# Fitting a minibinder to a SiaC family phosphoprotein

How do you cover a greasy patch of protein when charged groups sit right beside it? Hydrophobic side chains favor burial, while charges and backbone amides need partners once their water is gone. Our target, a SiaC family regulatory phosphoprotein from Reichenbachiella sp., poses this problem across its helices and loops.

Here is the target: MLRNHLQAIDAYKLRSYMIEETSTTPFAGISVIDNSLLIQGQIYLSLKMSAFRTKVLELLDSYYNHGNRLKKIRIDLDIMETGSLGWIYQVLTKVWSERSALEEVEIIWYYDREHLGGLREGQKISSRSGIPMTFISKS

And here is our 89-residue starting binder: MTRAEKIEKLRSGVQEVADAIEKVKAMKANGDPDAYRLADDVEFFIKSLLVSVKDINKESTEGTEELKALLEAYLKEIRQLKKEIKAMQ

Predicted structure:
Amino acid sequence: MLRNHLQAIDAYKLRSYMIEETSTTPFAGISVIDNSLLIQGQIYLSLKMSAFRTKVLELLDSYYNHGNRLKKIRIDLDIMETGSLGWIYQVLTKVWSERSALEEVEIIWYYDREHLGGLREGQKISSRSGIPMTFISKS
Amino acid sequence: MTRAEKIEKLRSGVQEVADAIEKVKAMKANGDPDAYRLADDVEFFIKSLLVSVKDINKESTEGTEELKALLEAYLKEIRQLKKEIKAMQ
Repeated sequence: MLRNHLQAIDAYKLRSYMIEETSTTPFAGISVIDNSLLIQGQIYLSLKMSAFRTKVLELLDSYYNHGNRLKKIRIDLDIMETGSLGWIYQVLTKVWSERSALEEVEIIWYYDREHLGGLREGQKISSRSGIPMTFISKS
Repeated sequence: MTRAEKIEKLRSGVQEVADAIEKVKAMKANGDPDAYRLADDVEFFIKSLLVSVKDINKESTEGTEELKALLEAYLKEIRQLKKEIKAMQ
């Protein structure tokens, strides 16, 4: 009973930190249970992706303003075009700058072994930003 | 994507910018509180398209010169619109 009550409260708050996937923009959501952000789906070079950037940054502001701190971010993006990743720099820089001095944030970048361009883009972002990342093959 | 496909997608993006700038102008005229946010999104999109132009131009600038010039002009325009919208707040 208590476990289910706590799970219901956490599930309710999880919906408050969610941006639903669309045909042209990925999913982004923060689990308040484990304080992890997932960004998952396909990305394109489009105005809608620029708007998605703004929504993610606002979602993070709301999350931090409620006194929360992320422990983990998972980036699981399927299609990446040159020029389509600029928004991710802003998101990752924000997450990194807001990290707790007492708790490191783990940044996980998933890639497909059949499409190594995704790995190379993640490595470039890590190198340029100085933000350490863990790279995990999903294939 | 082939180079030709990248250029066609770039052309579509430039048209999307043009349409969005007209929307920003309309929102500004109506005092829409979201005008600045859309303008900021448009500015970011233009910068992203210019990154794509740089990638396409690594081998040749053929076919992108007019699109690049349009994007640079739109960037100046959206930046001016942002200043004007901010001044109204």

The binder's second helix makes most of the contacts, assisted by its first. Every structure and effect here comes from a prediction model, and real binding may differ. We compare each mutant with the running best, and carry changes forward only when they improve on it.

## p.Ser52Phe

We begin in the binder's second helix, where Ser52 only grazes the target's loop residues Leu45 and Thr82. Phenylalanine gives a predicted gain, and this mutant becomes the running best. The ring rests against both residues, probably covering surface that serine cannot reach, although binder Lys9 loses its packing against target Glu81.

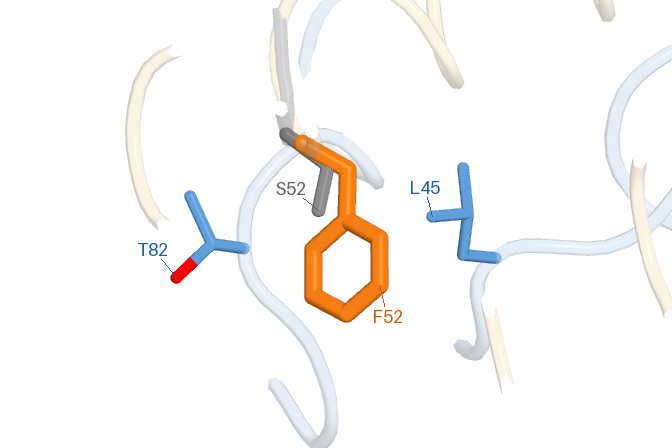
Here is p.Ser52Phe beside target Leu45 and Thr82, with the old side chain gray, the new one orange and target residues blue. Only one of the repeated predictions is pictured each time, with dashes for its possible hydrogen bonds; a bond that most other predictions lack is treated as absent in the text.

## p.Ser48Phe

One turn back, binder Ser48 brushes target Leu45 and Gly83. The same substitution here brings a large predicted loss. The ring does meet target Leu45, Thr82 and Ser84, but its bulk may keep the helix from seating properly.

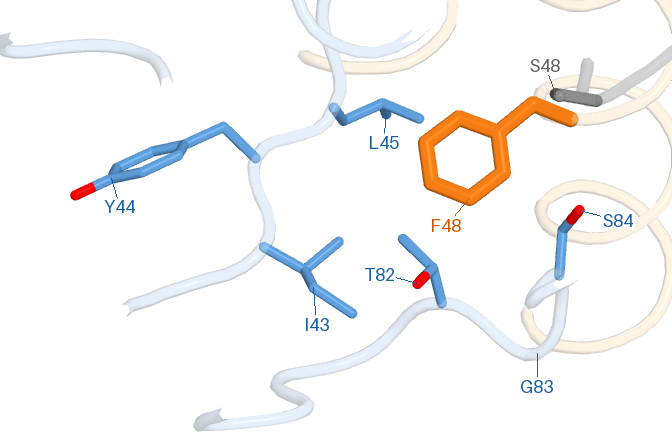
The p.Ser48Phe change appears among target Leu45, Thr82, Gly83 and Ser84.

## p.Phe44Leu

Binder Phe44 lies against Ser50, Arg53, Gly86 and Trp87 in the target's helices. With leucine, the mutant ranks about the same, so we keep phenylalanine. Leucine retains all these partners except Gly86, and binder Ser48 gains a hydrogen bond to the target's Gly83 backbone. An aromatic ring seems optional.

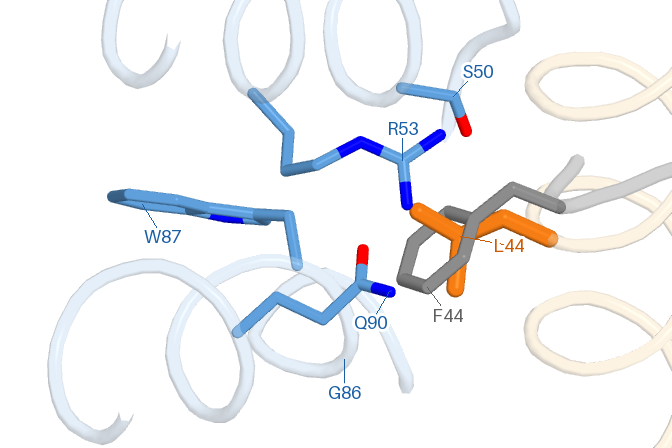
We see p.Phe44Leu near target Ser50, Arg53, Gly86 and Trp87.

## p.Phe44Val

Now valine faces those same four neighbors of Phe44. It ranks worse. Only target Ser50 and Arg53 stay in contact, and binder Glu16 loses its hydrogen bond to the target's Leu47 backbone. Valine is probably too short to reach Trp87.

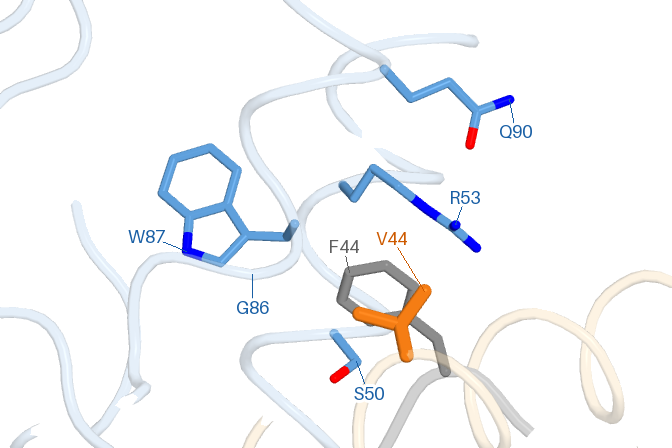
The p.Phe44Val change faces target Ser50, Arg53, Gly86 and Trp87.

## p.Asp41Trp

Binder Asp41 sits against target Ser50 and Ala51, forms a salt bridge with Arg53 and hydrogen-bonds to Thr54. Tryptophan makes the mutant far less likely to bind, by the model, which finds no dependable arrangement. A bulky, neutral ring presumably cannot replace a compact carboxylate here.

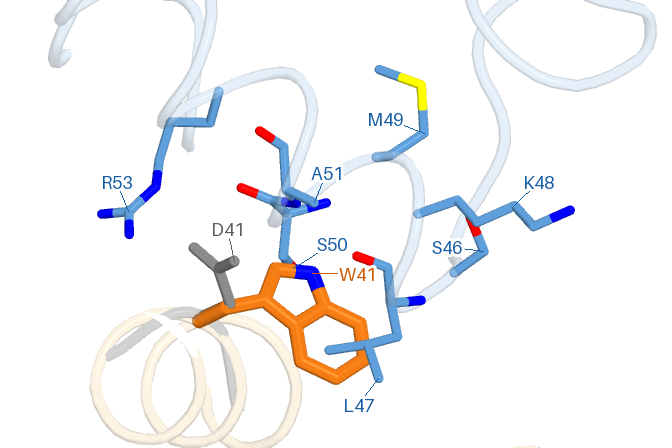
The p.Asp41Trp mutant is laid onto the earlier pose, near target Ser50, Ala51 and Arg53.

## p.Phe45Glu

Binder Phe45 covers target Leu45, Ser46 and Leu47, while its backbone hydrogen-bonds to Ser50. Glutamate is expected to hurt badly, and the placement becomes uncertain. Burying a charge against two leucines likely costs too much.

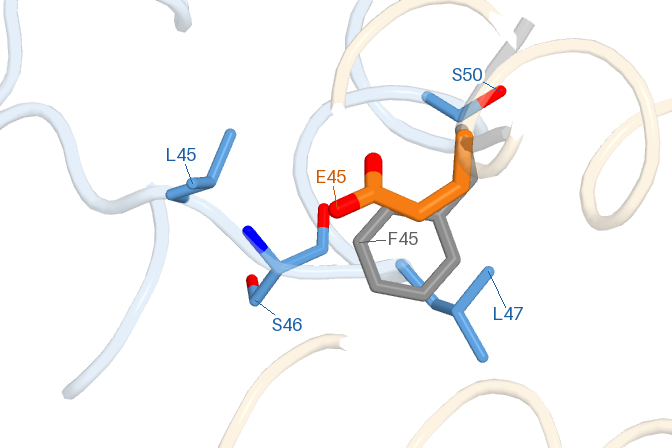
This view shows p.Phe45Glu with target Leu45, Ser46, Leu47 and Ser50.

## p.Asp41Glu + p.Phe45Ile

Next we alter both Asp41, partner of target Arg53 and Thr54, and Phe45, which covers the leucines. The pair ranks far worse, with no reliable binding geometry. Keeping the charge and the hydrophobicity is apparently not enough, though we cannot divide the blame.

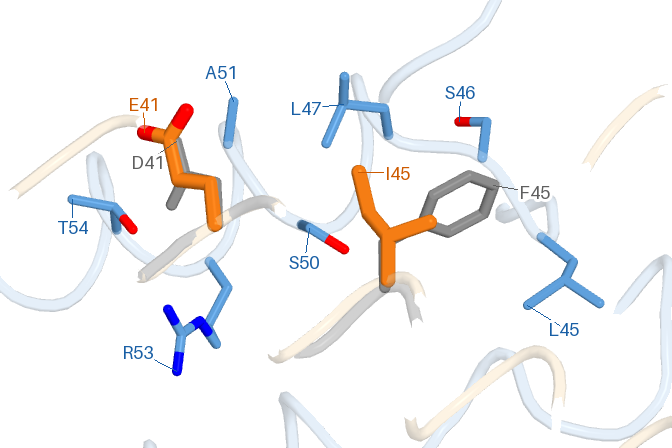
The p.Asp41Glu + p.Phe45Ile mutant is overlaid on the earlier pose, by target Leu45, Leu47, Arg53 and Thr54.

## p.Asp41Arg

What about reversing the charge that faces target Arg53? Arginine is expected to reduce affinity sharply. The binder adopts a different pose, with Arg41 forming a salt bridge to target Glu21, hydrogen-bonding to Gln40 and touching Phe27. Repulsion from Arg53 may disfavor the original site.

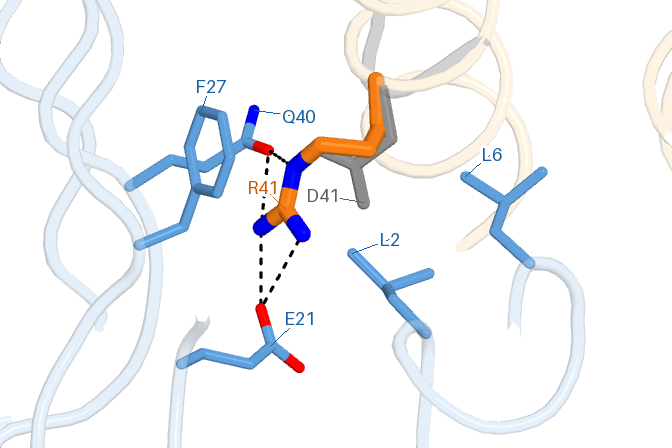
For p.Asp41Arg, the old binder is laid onto the new pose, near target Glu21, Phe27 and Gln40.

## p.Arg37Lys + p.Phe44Arg

Binder Arg37 touches target Thr54 and forms a salt bridge with Glu58, while Phe44 reaches Trp87 and its neighbors. Together these changes give a large predicted loss. Lys37 keeps both interactions. Arg44 hydrogen-bonds to target Gln90, but loses Trp87 and puts positive charge beside Arg53. Binder Lys9 regains packing against target Glu81, and binder Phe45 leaves target Leu45. Arg44 is the likelier cause, though it is not tested alone.

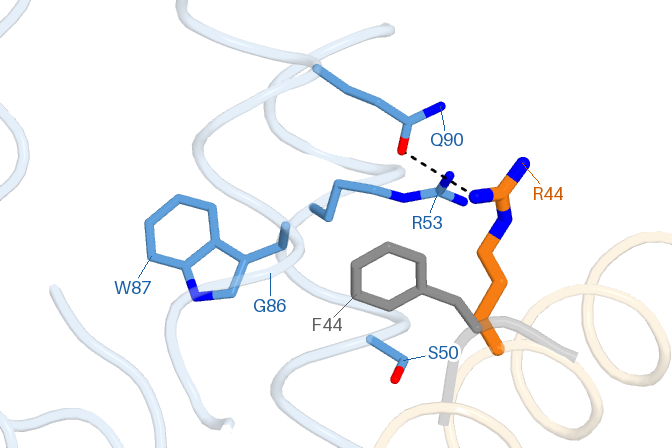
The p.Phe44Arg change is shown with target Arg53, Trp87 and Gln90.

## p.Leu49Asp

Binder Leu49 leans on target Leu45. With aspartate, the mutant ranks far worse and has no well-defined position on the target. We have probably traded a hydrophobic contact for a charge without a partner.

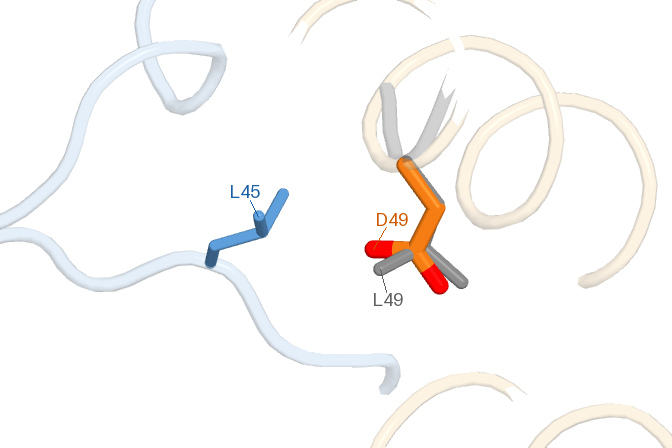
The p.Leu49Asp mutant is placed on the earlier pose, beside target Leu45.

## p.Lys9Ile + p.Glu16Ile

In the binder's first helix, Lys9 forms a salt bridge with target Glu81 and hydrogen-bonds to the Leu45 backbone. Glu16 touches target Leu47 and hydrogen-bonds to its backbone. Two isoleucines are expected to hurt severely, and the model cannot place the binder with confidence. Neither new side chain can make those polar bonds, so either or both could be responsible.

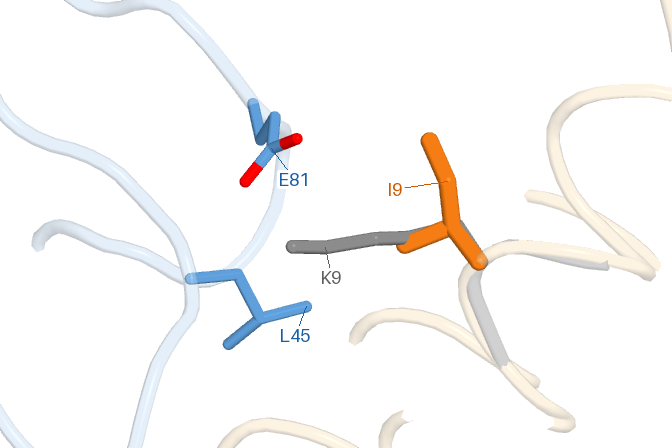
The p.Lys9Ile change is laid onto the earlier pose, near target Leu45 and Glu81.

## p.Ala69Lys + p.Leu75Met

In the binder's third helix, Ala69 and Leu75 make no lasting contact with the target. This mutant ranks better, and both changes join Phe52 in the running best. The new residues make no steady contact either, so the interface does not explain the gain or tell us which change matters.

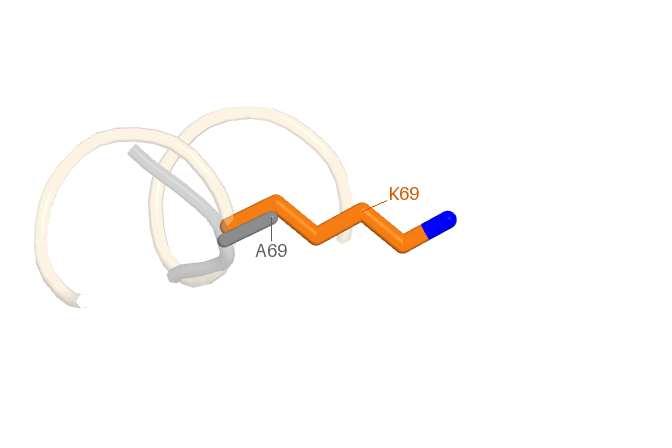
Around p.Ala69Lys, no target residue is close enough to be drawn.

## p.Asp41Asn

We return to Asp41 and its bonds to target Arg53 and Thr54. Asparagine, similar in size but neutral, produces a large predicted loss. The pose shifts, Asn41 merely skims target Ser16, and binder Glu16 loses its bond to the Leu47 backbone. This suggests that the negative charge helps locate the binder.

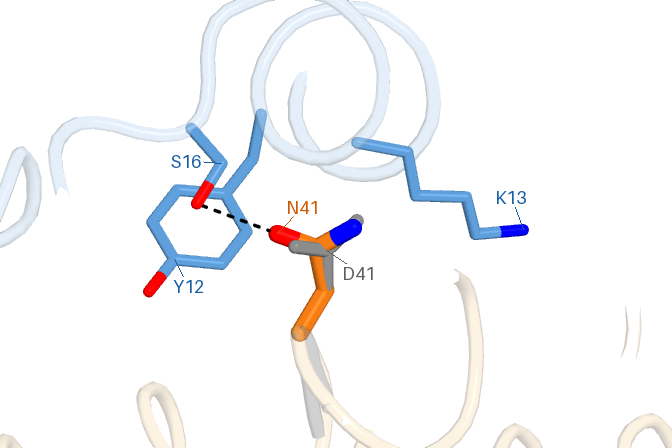
For p.Asp41Asn, the old binder is overlaid on the new pose, near target Tyr12, Lys13 and Ser16.

## p.Asp41Glu

Now we lengthen that partner of Arg53 and Thr54 by one carbon, with no other change. Glutamate is expected to reduce affinity. It stays against target Ser50 and Ala51, with a backbone hydrogen bond to Ser50, but loses the Arg53 and Thr54 bonds. Binder Arg37 also slips off Thr54. Reach seems to matter alongside charge.

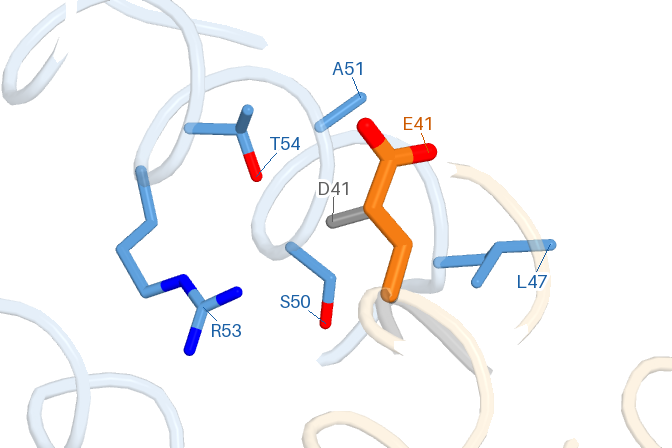
Here p.Asp41Glu sits by target Ser50, Ala51, Arg53 and Thr54.

## p.Phe44His + p.Ser48Asn

Here we replace Phe44, against target Trp87 and its neighbors, and Ser48, just touching Leu45 and Gly83. By the model, this pair is much less likely to bind. His44 hydrogen-bonds to target Ser50 and keeps Arg53 and Trp87, but loses Gly86. Asn48 makes only glancing contacts. Added polarity at 44, added bulk at 48, or both may be the cause.

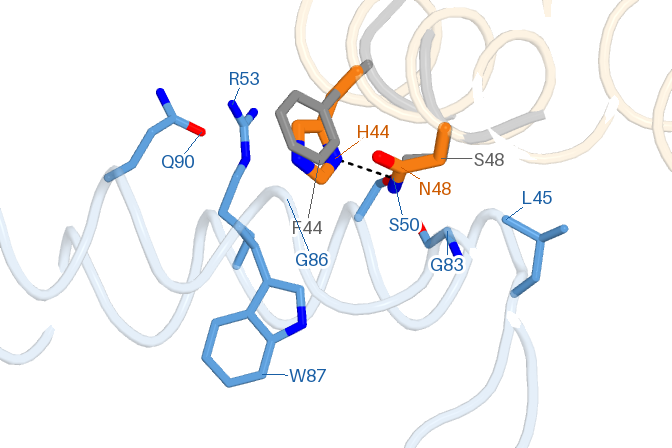
The p.Phe44His + p.Ser48Asn changes appear among target Leu45, Ser50, Arg53, Gly83 and Trp87.

## p.Leu50Phe

Binder Leu50, in the second helix, has no steady target partner. Phenylalanine is expected to help, and we carry it into the running best. It finds no steady partner either. Better packing within the binder is conceivable, but the contacts offer no explanation.

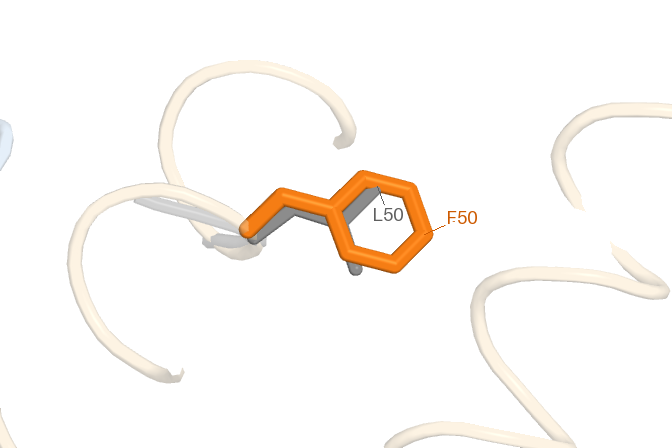
The p.Leu50Phe change is shown with no target residue near enough to draw.

## p.Asp40Glu + p.Ser48Lys

Binder Asp40 forms another salt bridge with target Arg53, and Ser48 lies lightly against Leu45 and Gly83. The double mutant ranks far worse. Glu40 loses the bridge, while Lys48 presses on target Gly86. Binder Phe44 loses Gly86, Leu49 loses target Leu45, and Asp41 loses its backbone bond to Ser50. Lysine may wedge the surfaces apart, though the missing bridge could also contribute.

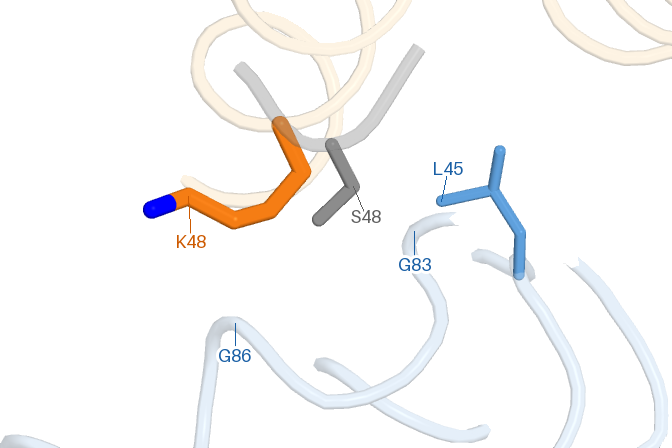
The p.Ser48Lys change is drawn with target Leu45, Gly83 and Gly86.

## p.Glu16Trp + p.Asp41Val

Binder Glu16 bonds to the target's Leu47 backbone, and Asp41 to Arg53 and Thr54. Making both hydrophobic gives a large predicted loss, without a trustworthy pose. Losing two polar anchors is a plausible reason, but their effects cannot be separated.

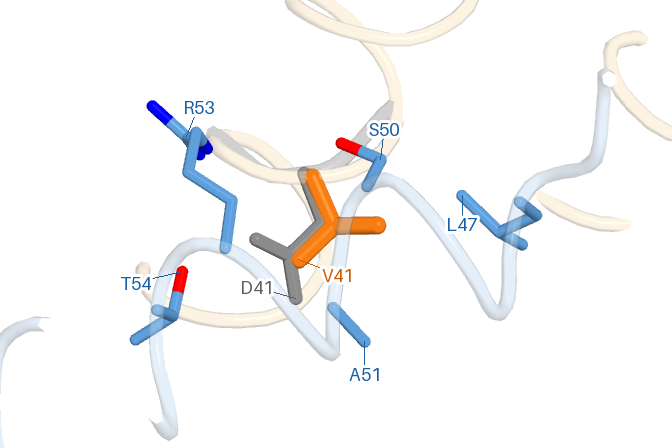
The p.Asp41Val change is laid onto the earlier pose, near target Ser50, Arg53 and Thr54.

## What the target asks of a binder

The best design overall carries p.Leu50Phe + p.Ser52Phe + p.Ala69Lys + p.Leu75Met. It ranks far better than the start, with a confidently predicted interface, although only Phe52 among its changes steadily touches the target.

Its sequence is: MTRAEKIEKLRSGVQEVADAIEKVKAMKANGDPDAYRLADDVEFFIKSLFVFVKDINKESTEGTEELKKLLEAYMKEIRQLKKEIKAMQ

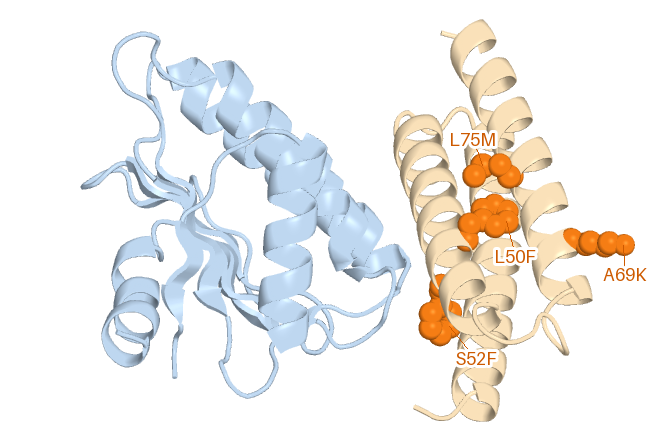
The whole final complex shows the target in pale blue, the binder in pale orange and the changed side chains as orange spheres.

The predictions favor hydrophobic cover for target Leu45 and its loop, supplied by binder Phe45, Leu49 and Phe52, with Val51 and Asp55 resting on the neighboring Gly83 and Thr82. At binder position 44, they favor a hydrophobic side chain long enough to reach target Trp87, such as phenylalanine or leucine. At 48 they favor serine, since every larger residue tried, alone or in a pair, ranks far worse.

Around that core, they favor aspartate at binder position 41, facing target Arg53 and Thr54, where even glutamate and asparagine fall short. Binder Lys9, Glu16, Arg37 and Asp40 supply further polar links, to target Glu81, the Leu45 and Leu47 backbones, Glu58 and Arg53, though none is tested alone. By the model, we should avoid negative charge against the target's leucines, positive charge beside its Arg53, and hydrophobic replacements for the polar anchors.